User: The target is a heavy metal transport/detoxification protein from Burkholderiaceae.

Target sequence: MELEHMEFEVEKMTGDGDAPTLARAISAVDPDAKVNVNVNGRTVKVDSWMMAEEFLVAFEDAGYKAKISKG

Starting nanobody, numbered sequentially rather than by an antibody scheme: QVQLQESGGGLVQAGESLRLSCAASGGTLSTYNTGWFRQAPGKEREFVASIYASTGRTYAMDFVKGRFTISRDNSKNTLYLQMNSLKPEDTAVYYCAAGSPNASVRFADYYDYWGQGTQVTVSS

This is the structural model for those sequences.
Amino acid sequence: MELEHMEFEVEKMTGDGDAPTLARAISAVDPDAKVNVNVNGRTVKVDSWMMAEEFLVAFEDAGYKAKISKG
Amino acid sequence: QVQLQESGGGLVQAGESLRLSCAASGGTLSTYNTGWFRQAPGKEREFVASIYASTGRTYAMDFVKGRFTISRDNSKNTLYLQMNSLKPEDTAVYYCAAGSPNASVRFADYYDYWGQGTQVTVSS
């Protein structure tokens, strides 16, 4: 298995609480993922063994518009 | 270039069912995020349901859960929407759409290919 270095472009929904909400959504997919949320830059970086689409589903469930920004 | 053609719309009475079909040509649907949107007169286009390309998971809005089922037949390169327990509020033009994978499925601007729509009219 290979670790994936993923980056997502994620649109803000409200402004407040986005970073903790996104971190919770990512942790629900892979509790061991390395996560960096840059709210001002509208980017979320995720290092995980899971497929990128798993995280897209999680963002969608949390109400966020997202796409892979590289790849 | 992917081309999409919807069929199966029509006039039905409340409580009845319809199955919409979306036949694709010029591309393979299973490599796209694919889904259904609808638009009633004077309203904004509304997301109904989609299938994610990579996992094949379905995603549907709460207002249709339990009533509408999205599916895809890869051998026929066709997307379906089974609509049960139809209500007058479901009256709309229904659009099939396909977009690049690796993106959210409920936002219309992430879809690159659109059918011309099929009218569904539900009378009380």

Reply: Every structure and outcome here comes from a prediction model, with no binding measured.

User: What does Y52F + A103M do to the nanobody?

Reply: Y52, in CDR2, lies against target E53 and V57 and hydrogen-bonds to E60, while A103, in CDR3, touches target K67. The pair is predicted to be harmless but brings no gain, so the starting design remains the incumbent, the best so far. F52 keeps the packing and loses the hydrogen bond, and M103 still meets K67. Both substitutions could be neutral, or their effects could cancel.

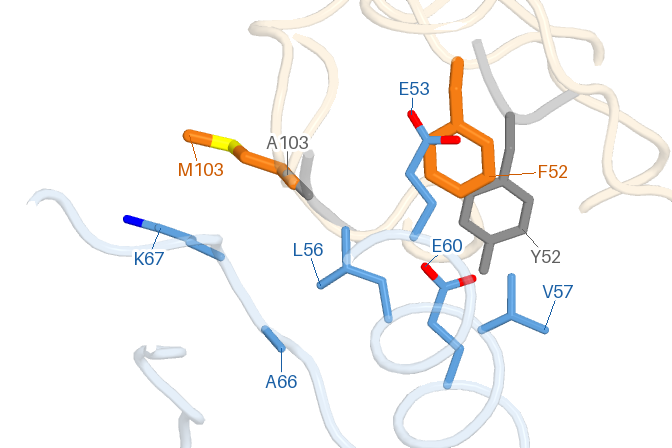
Y52F + A103M, with old side chains in gray, new ones in orange, and target residues including E53, V57, E60 and K67 in blue. Dashes in these pictures mark polar contacts in a single prediction; the text counts only contacts that most of the models share.

User: What about Y52F alone?

Reply: This removes just the hydroxyl that reaches target E60. Predicted affinity falls, and the mutant has no reliable placement on the target. That suggests the hydrogen bond to the carboxylate helps anchor CDR2.

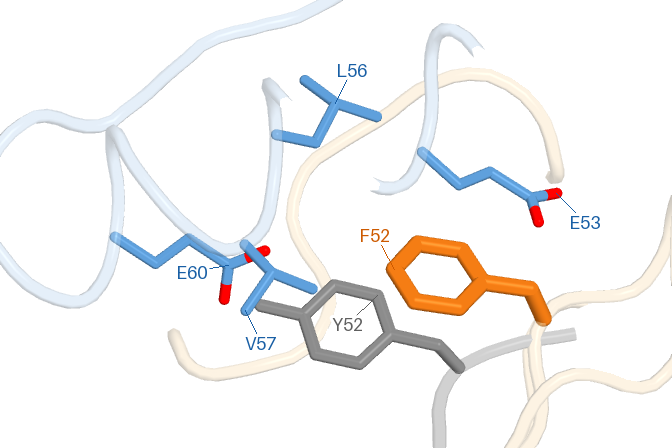
Y52F beside target E53, L56, V57 and E60.

User: And A103M alone?

Reply: A103 offers target K67 only a methyl group. With methionine, predicted affinity rises sharply, and this mutant becomes the incumbent. The partner is still K67, but a longer, flexible side chain probably covers more of the lysine's hydrocarbon stem. In the first mutant, Y52F apparently offset this gain.

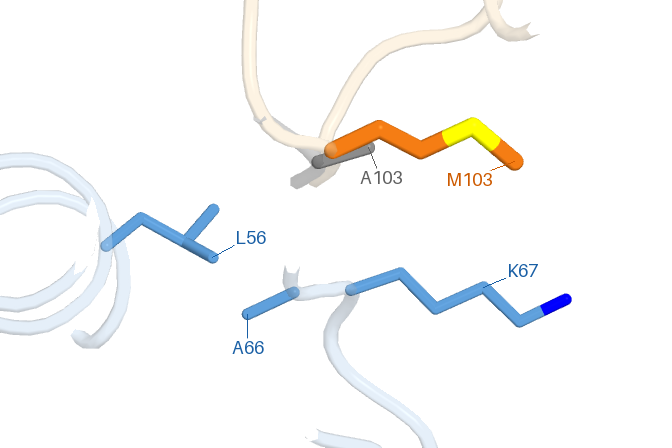
A103M with target L56, A66 and K67.

User: With M103 carried forward, how does Y52F + V105T fare?

Reply: Both positions hydrogen-bond to target E60, Y52 through its hydroxyl and V105, in CDR3, through its backbone. The combination is predicted to be very harmful, and no dependable complex emerges. The missing hydroxyl likely contributes, but the part played by V105T cannot be separated out.

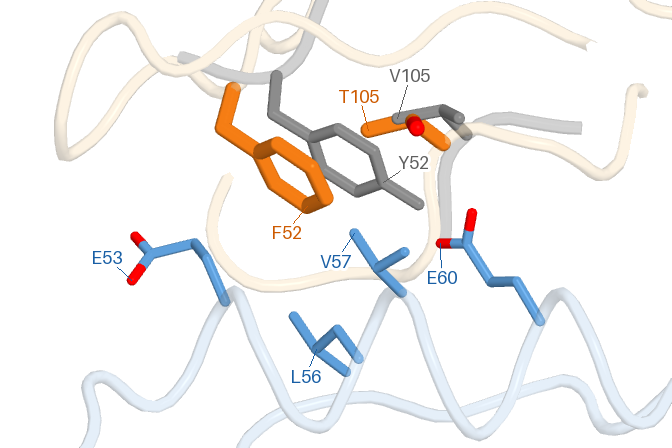
Y52F + V105T near target E53, L56, V57 and E60.

User: What happens with Y110Q?

Reply: In the incumbent, the ring of Y110 in CDR3 rests against target K65 and K67. Predicted affinity falls. Glutamine keeps contact with K65 but loses K67, so a broad aromatic face seems better suited to spanning the two lysines.

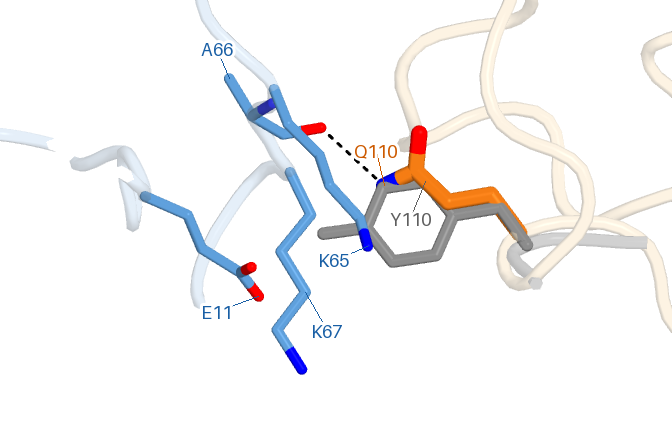
Y110Q alongside target E11, K65, A66 and K67.

User: And Y110E at the same position?

Reply: This puts a negative charge where the ring meets those two target lysines. It is predicted to be strongly harmful, leaving the binding geometry uncertain. Charge complementarity apparently cannot replace the ring's packing, and nearby target E11 might also repel a glutamate.

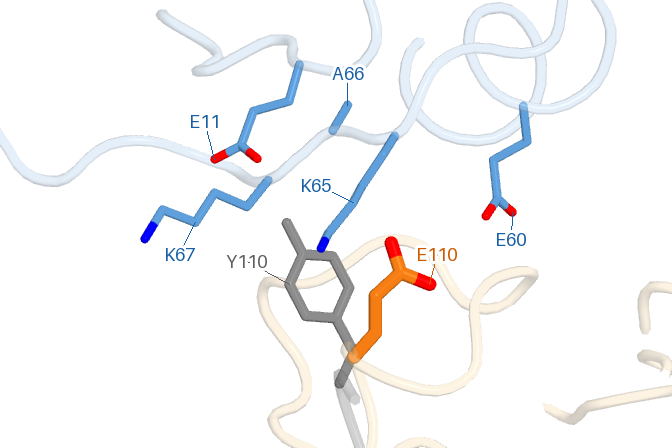
Y110E among target E11, E60, K65, A66 and K67.

User: What does S54N do in CDR2?

Reply: Binder S54 touches target E53 and hydrogen-bonds to it through the backbone. Predicted affinity is essentially unchanged, and the incumbent keeps serine. Asparagine preserves the backbone bond and adds one from its side chain, which may gain little because both partners must give up bonds to water.

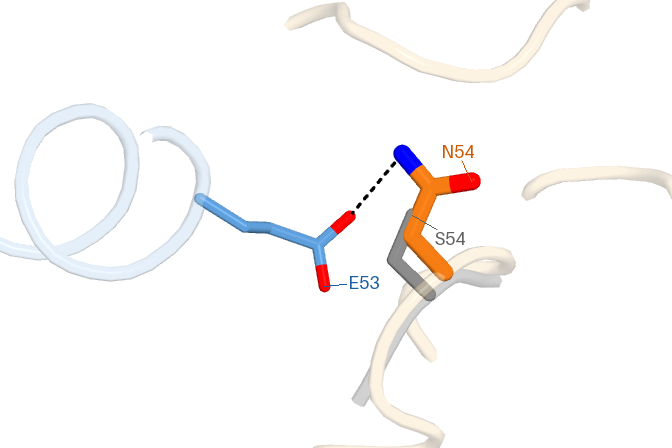
S54N next to target E53.

User: How about N33V + D109E?

Reply: N33, in CDR1, only grazes target E53, whereas D109, in CDR3, forms a salt bridge with target K65. Together the substitutions are predicted to be harmful. V33 has no consistent partner on the target, and E109 retains the salt bridge. These contacts do not explain the decline, which could come from either change.

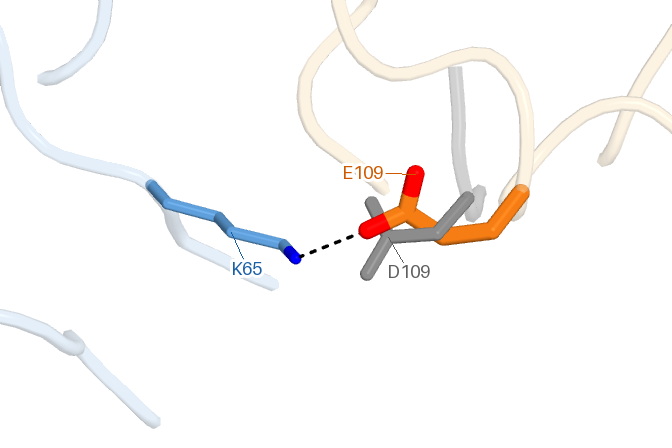
D109E, one of the two substitutions, with target K65.

User: What is the effect of S104E?

Reply: S104, in CDR3, holds the backbone of target A66 through both its own backbone and its hydroxyl. Predicted affinity falls steeply, with no trustworthy bound structure to inspect. Glutamate cannot donate the hydroxyl's hydrogen bond and is probably too large to sit so close to the target strand.

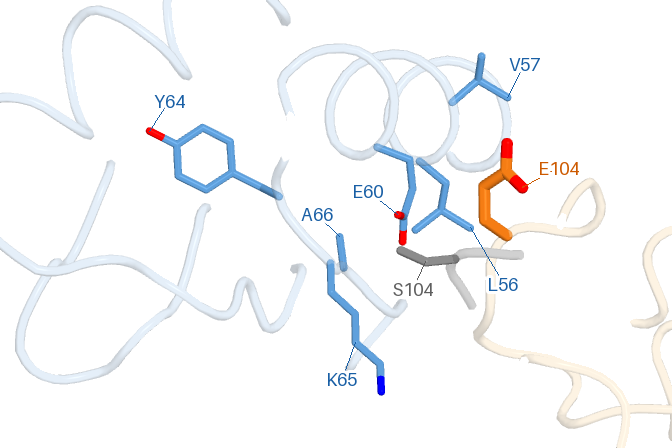
S104E amid target L56, V57, E60, Y64, K65 and A66.

User: What comes of N102G + A108G?

Reply: Both are in CDR3. N102 pairs backbone to backbone with target I68 and also leans on it, while A108 makes no lasting target contact. This mutant is predicted to be very harmful and cannot be placed with confidence. Two glycines together may make the loop too flexible, though neither can be blamed individually.

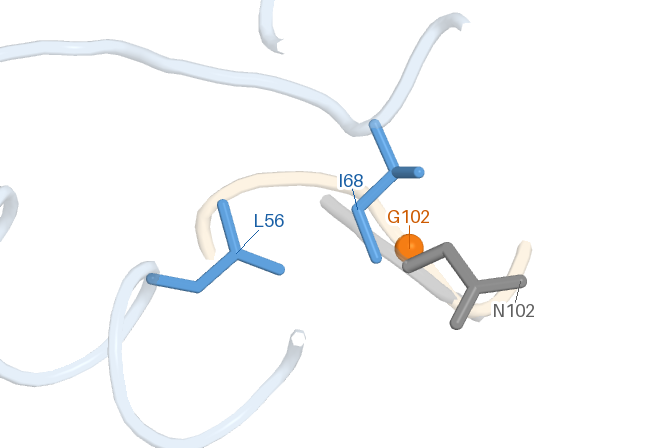
N102G near target L56 and I68, with the mutant overlaid on the incumbent's pose.

User: What does Y110V give?

Reply: It exchanges the ring lying across target K65 and K67 for a small, branched hydrophobic group. Predicted affinity falls a long way, and the new contacts are unresolved. Taken with glutamine and glutamate, this suggests that the position needs reach and a flat surface, beyond simple polarity or hydrophobicity.

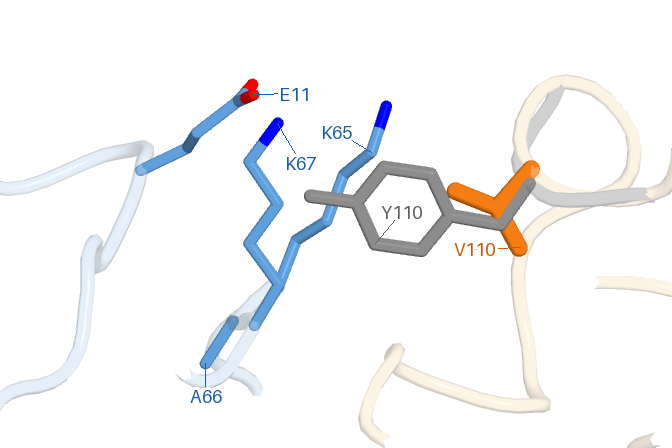
Y110V superimposed on the incumbent's pose, with target E11, K65, A66 and K67.

User: And Y52F + Y59I?

Reply: In the incumbent, both CDR2 tyrosines engage an acidic target helix: Y52 hydrogen-bonds to E60, and Y59 rests on E60 and bonds to D61. Replacing both is predicted to be severely harmful. No convincing arrangement is found, plausibly because neither new side chain can donate a hydrogen bond to those carboxylates. The cost of Y59I alone is unknown.

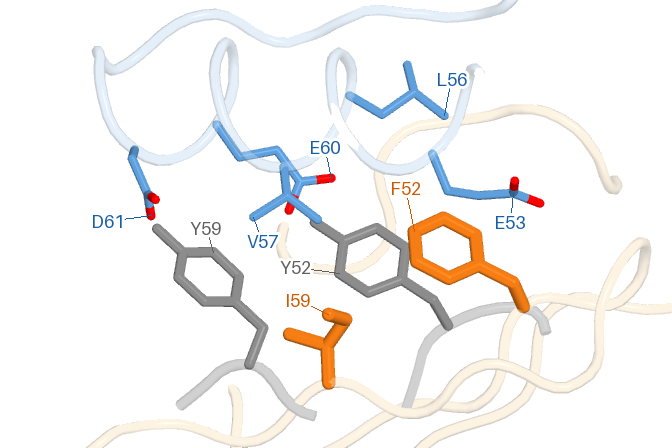
Y52F + Y59I with target E53, L56, V57, E60 and D61.

User: How does F107V turn out?

Reply: F107, in CDR3, presses against target K65. With valine there, predicted affinity falls markedly and the complex is poorly defined. The shorter side chain probably cannot cover the lysine's stem, and it may also support the loop less well.

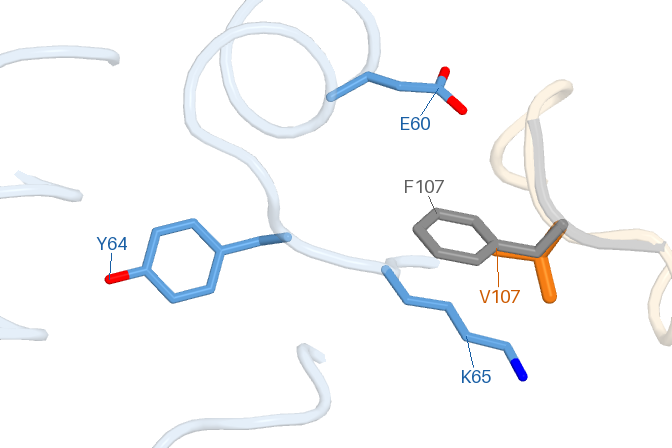
F107V laid onto the incumbent's pose, beside target E60, Y64 and K65.

User: What about Y52V + R106G?

Reply: Y52 contacts target E53, V57 and E60, and R106, in CDR3, lies along E60 and hydrogen-bonds to it through the backbone. The pair is predicted to be highly harmful, with no credible binding mode. Valine lacks both ring and hydroxyl, while glycine removes packing and may loosen the loop. Either or both could weaken the hold on E60.

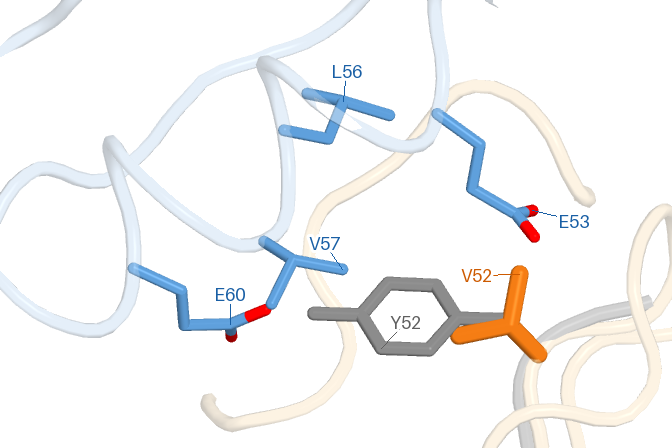
Y52V overlaid on the incumbent's pose, near target E53, L56, V57 and E60.

User: What does F107L do?

Reply: The ring against target K65 gives way to a hydrophobic side chain closer to it in size than valine. Predicted affinity falls heavily, and no reliable contacts can be read. Since both aliphatic replacements fare badly, the flat aromatic shape probably matters.

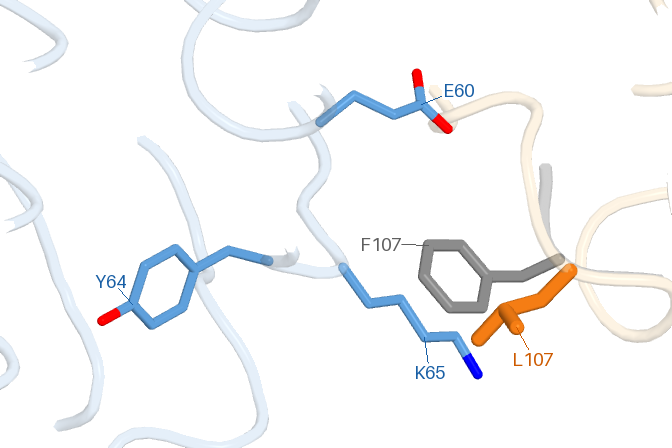
F107L placed on the incumbent's pose, with target E60, Y64 and K65.

User: How does N102G + V105T fare?

Reply: N102 touches target I68 and pairs with its backbone, while the backbone of V105 bonds to target E60. The combination is predicted to be helpful and joins M103 in a new incumbent. G102 gives up the packing but keeps the backbone pairing, and T105 retains its backbone bond while adding a side-chain hydrogen bond to E60.

Threonine has nearly the shape of valine, so it may supply a donor without disturbing the loop, although neither substitution is tested alone. Each also appeared in an unfavorable pair, which suggests that the accompanying change matters.

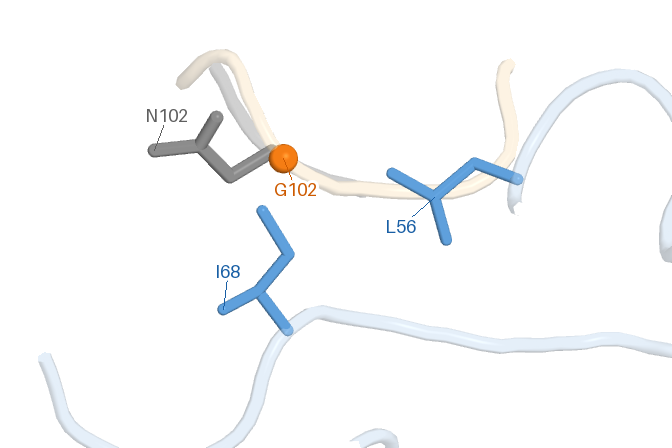
N102G, one of the two substitutions, beside target L56 and I68.

User: From that incumbent, what does T55R + F107R do?

Reply: T55, in CDR2, nestles against target M51, E53 and E54, bonding to E53 through both backbone and hydroxyl. F107 covers target K65. Predicted affinity falls sharply, and the mutant's placement is uncertain. Arginine may be too bulky at 55 despite the nearby acids, and at 107 it trades the ring for a positive charge beside a lysine. Their separate effects are unknown.

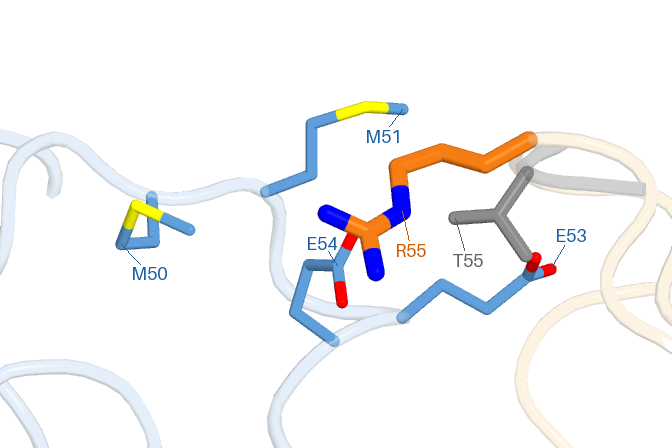
T55R superimposed on the incumbent's pose, with target M50, M51, E53 and E54.

User: And Y52F + Y110W?

Reply: Y52 sits against target E53 and V57 and bonds to E60, and Y110 spans target K65 and K67. The pair is predicted to be harmful, so the incumbent stays.

F52 adds contact with target L56, and W110 extends to target E11 and A66. Elsewhere, binder R57 gains packing against target E54, and binder Y59 picks up target V57 and a hydrogen bond to D61. However, binder positions 52 and 105 both lose their side-chain bonds to E60. Those losses may outweigh the wider contact, and tryptophan's own effect remains open.

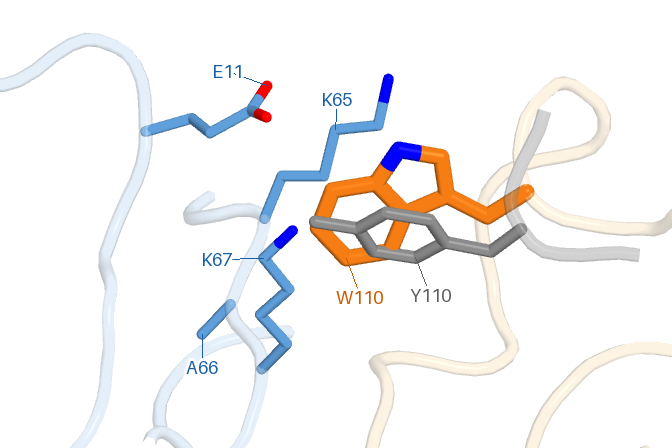
Y110W, one of the two substitutions, with target E11, K65, A66 and K67.

User: Which design is best overall?

Reply: It is N102G + A103M + V105T, with all three substitutions in CDR3. Its predicted affinity is far above that of the starting nanobody, and confidence in the modelled interface is moderate.

Final sequence: QVQLQESGGGLVQAGESLRLSCAASGGTLSTYNTGWFRQAPGKEREFVASIYASTGRTYAMDFVKGRFTISRDNSKNTLYLQMNSLKPEDTAVYYCAAGSPGMSTRFADYYDYWGQGTQVTVSS

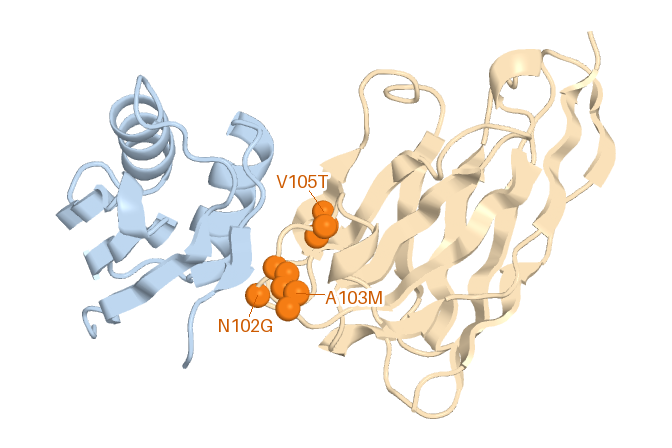
The whole final complex, with the target in pale blue, the binder in pale orange, and side chains that differ from the start as orange spheres.

User: What does this target want from a binder?

Reply: The predictions favor hydrogen-bond donors facing the target's acidic helix. Target E60 appears central, receiving bonds from the hydroxyls of binder Y52 and T105 and the backbones of T105 and R106. Binder S54 and T55 hold target E53, with asparagine tolerated at 54, and binder R57 forms a salt bridge with target E54.

Along the target strand, they favor backbone pairing and generous packing against the lysines. Binder G102 and the small S104 pair with target I68 and A66. Methionine at binder position 103, against target K67, gives the clearest single predicted gain. Aromatic rings at binder positions 107 and 110 cover target K65 and K67, and binder D109 supplies a salt bridge to K65.

They argue against removing the Y52 hydroxyl, putting glutamate at 104, or swapping either ring at 107 and 110 for a smaller aliphatic or a polar side chain. An opposite charge nearby or a wider contact surface is not enough to raise predicted affinity when existing hydrogen bonds or packing are given up.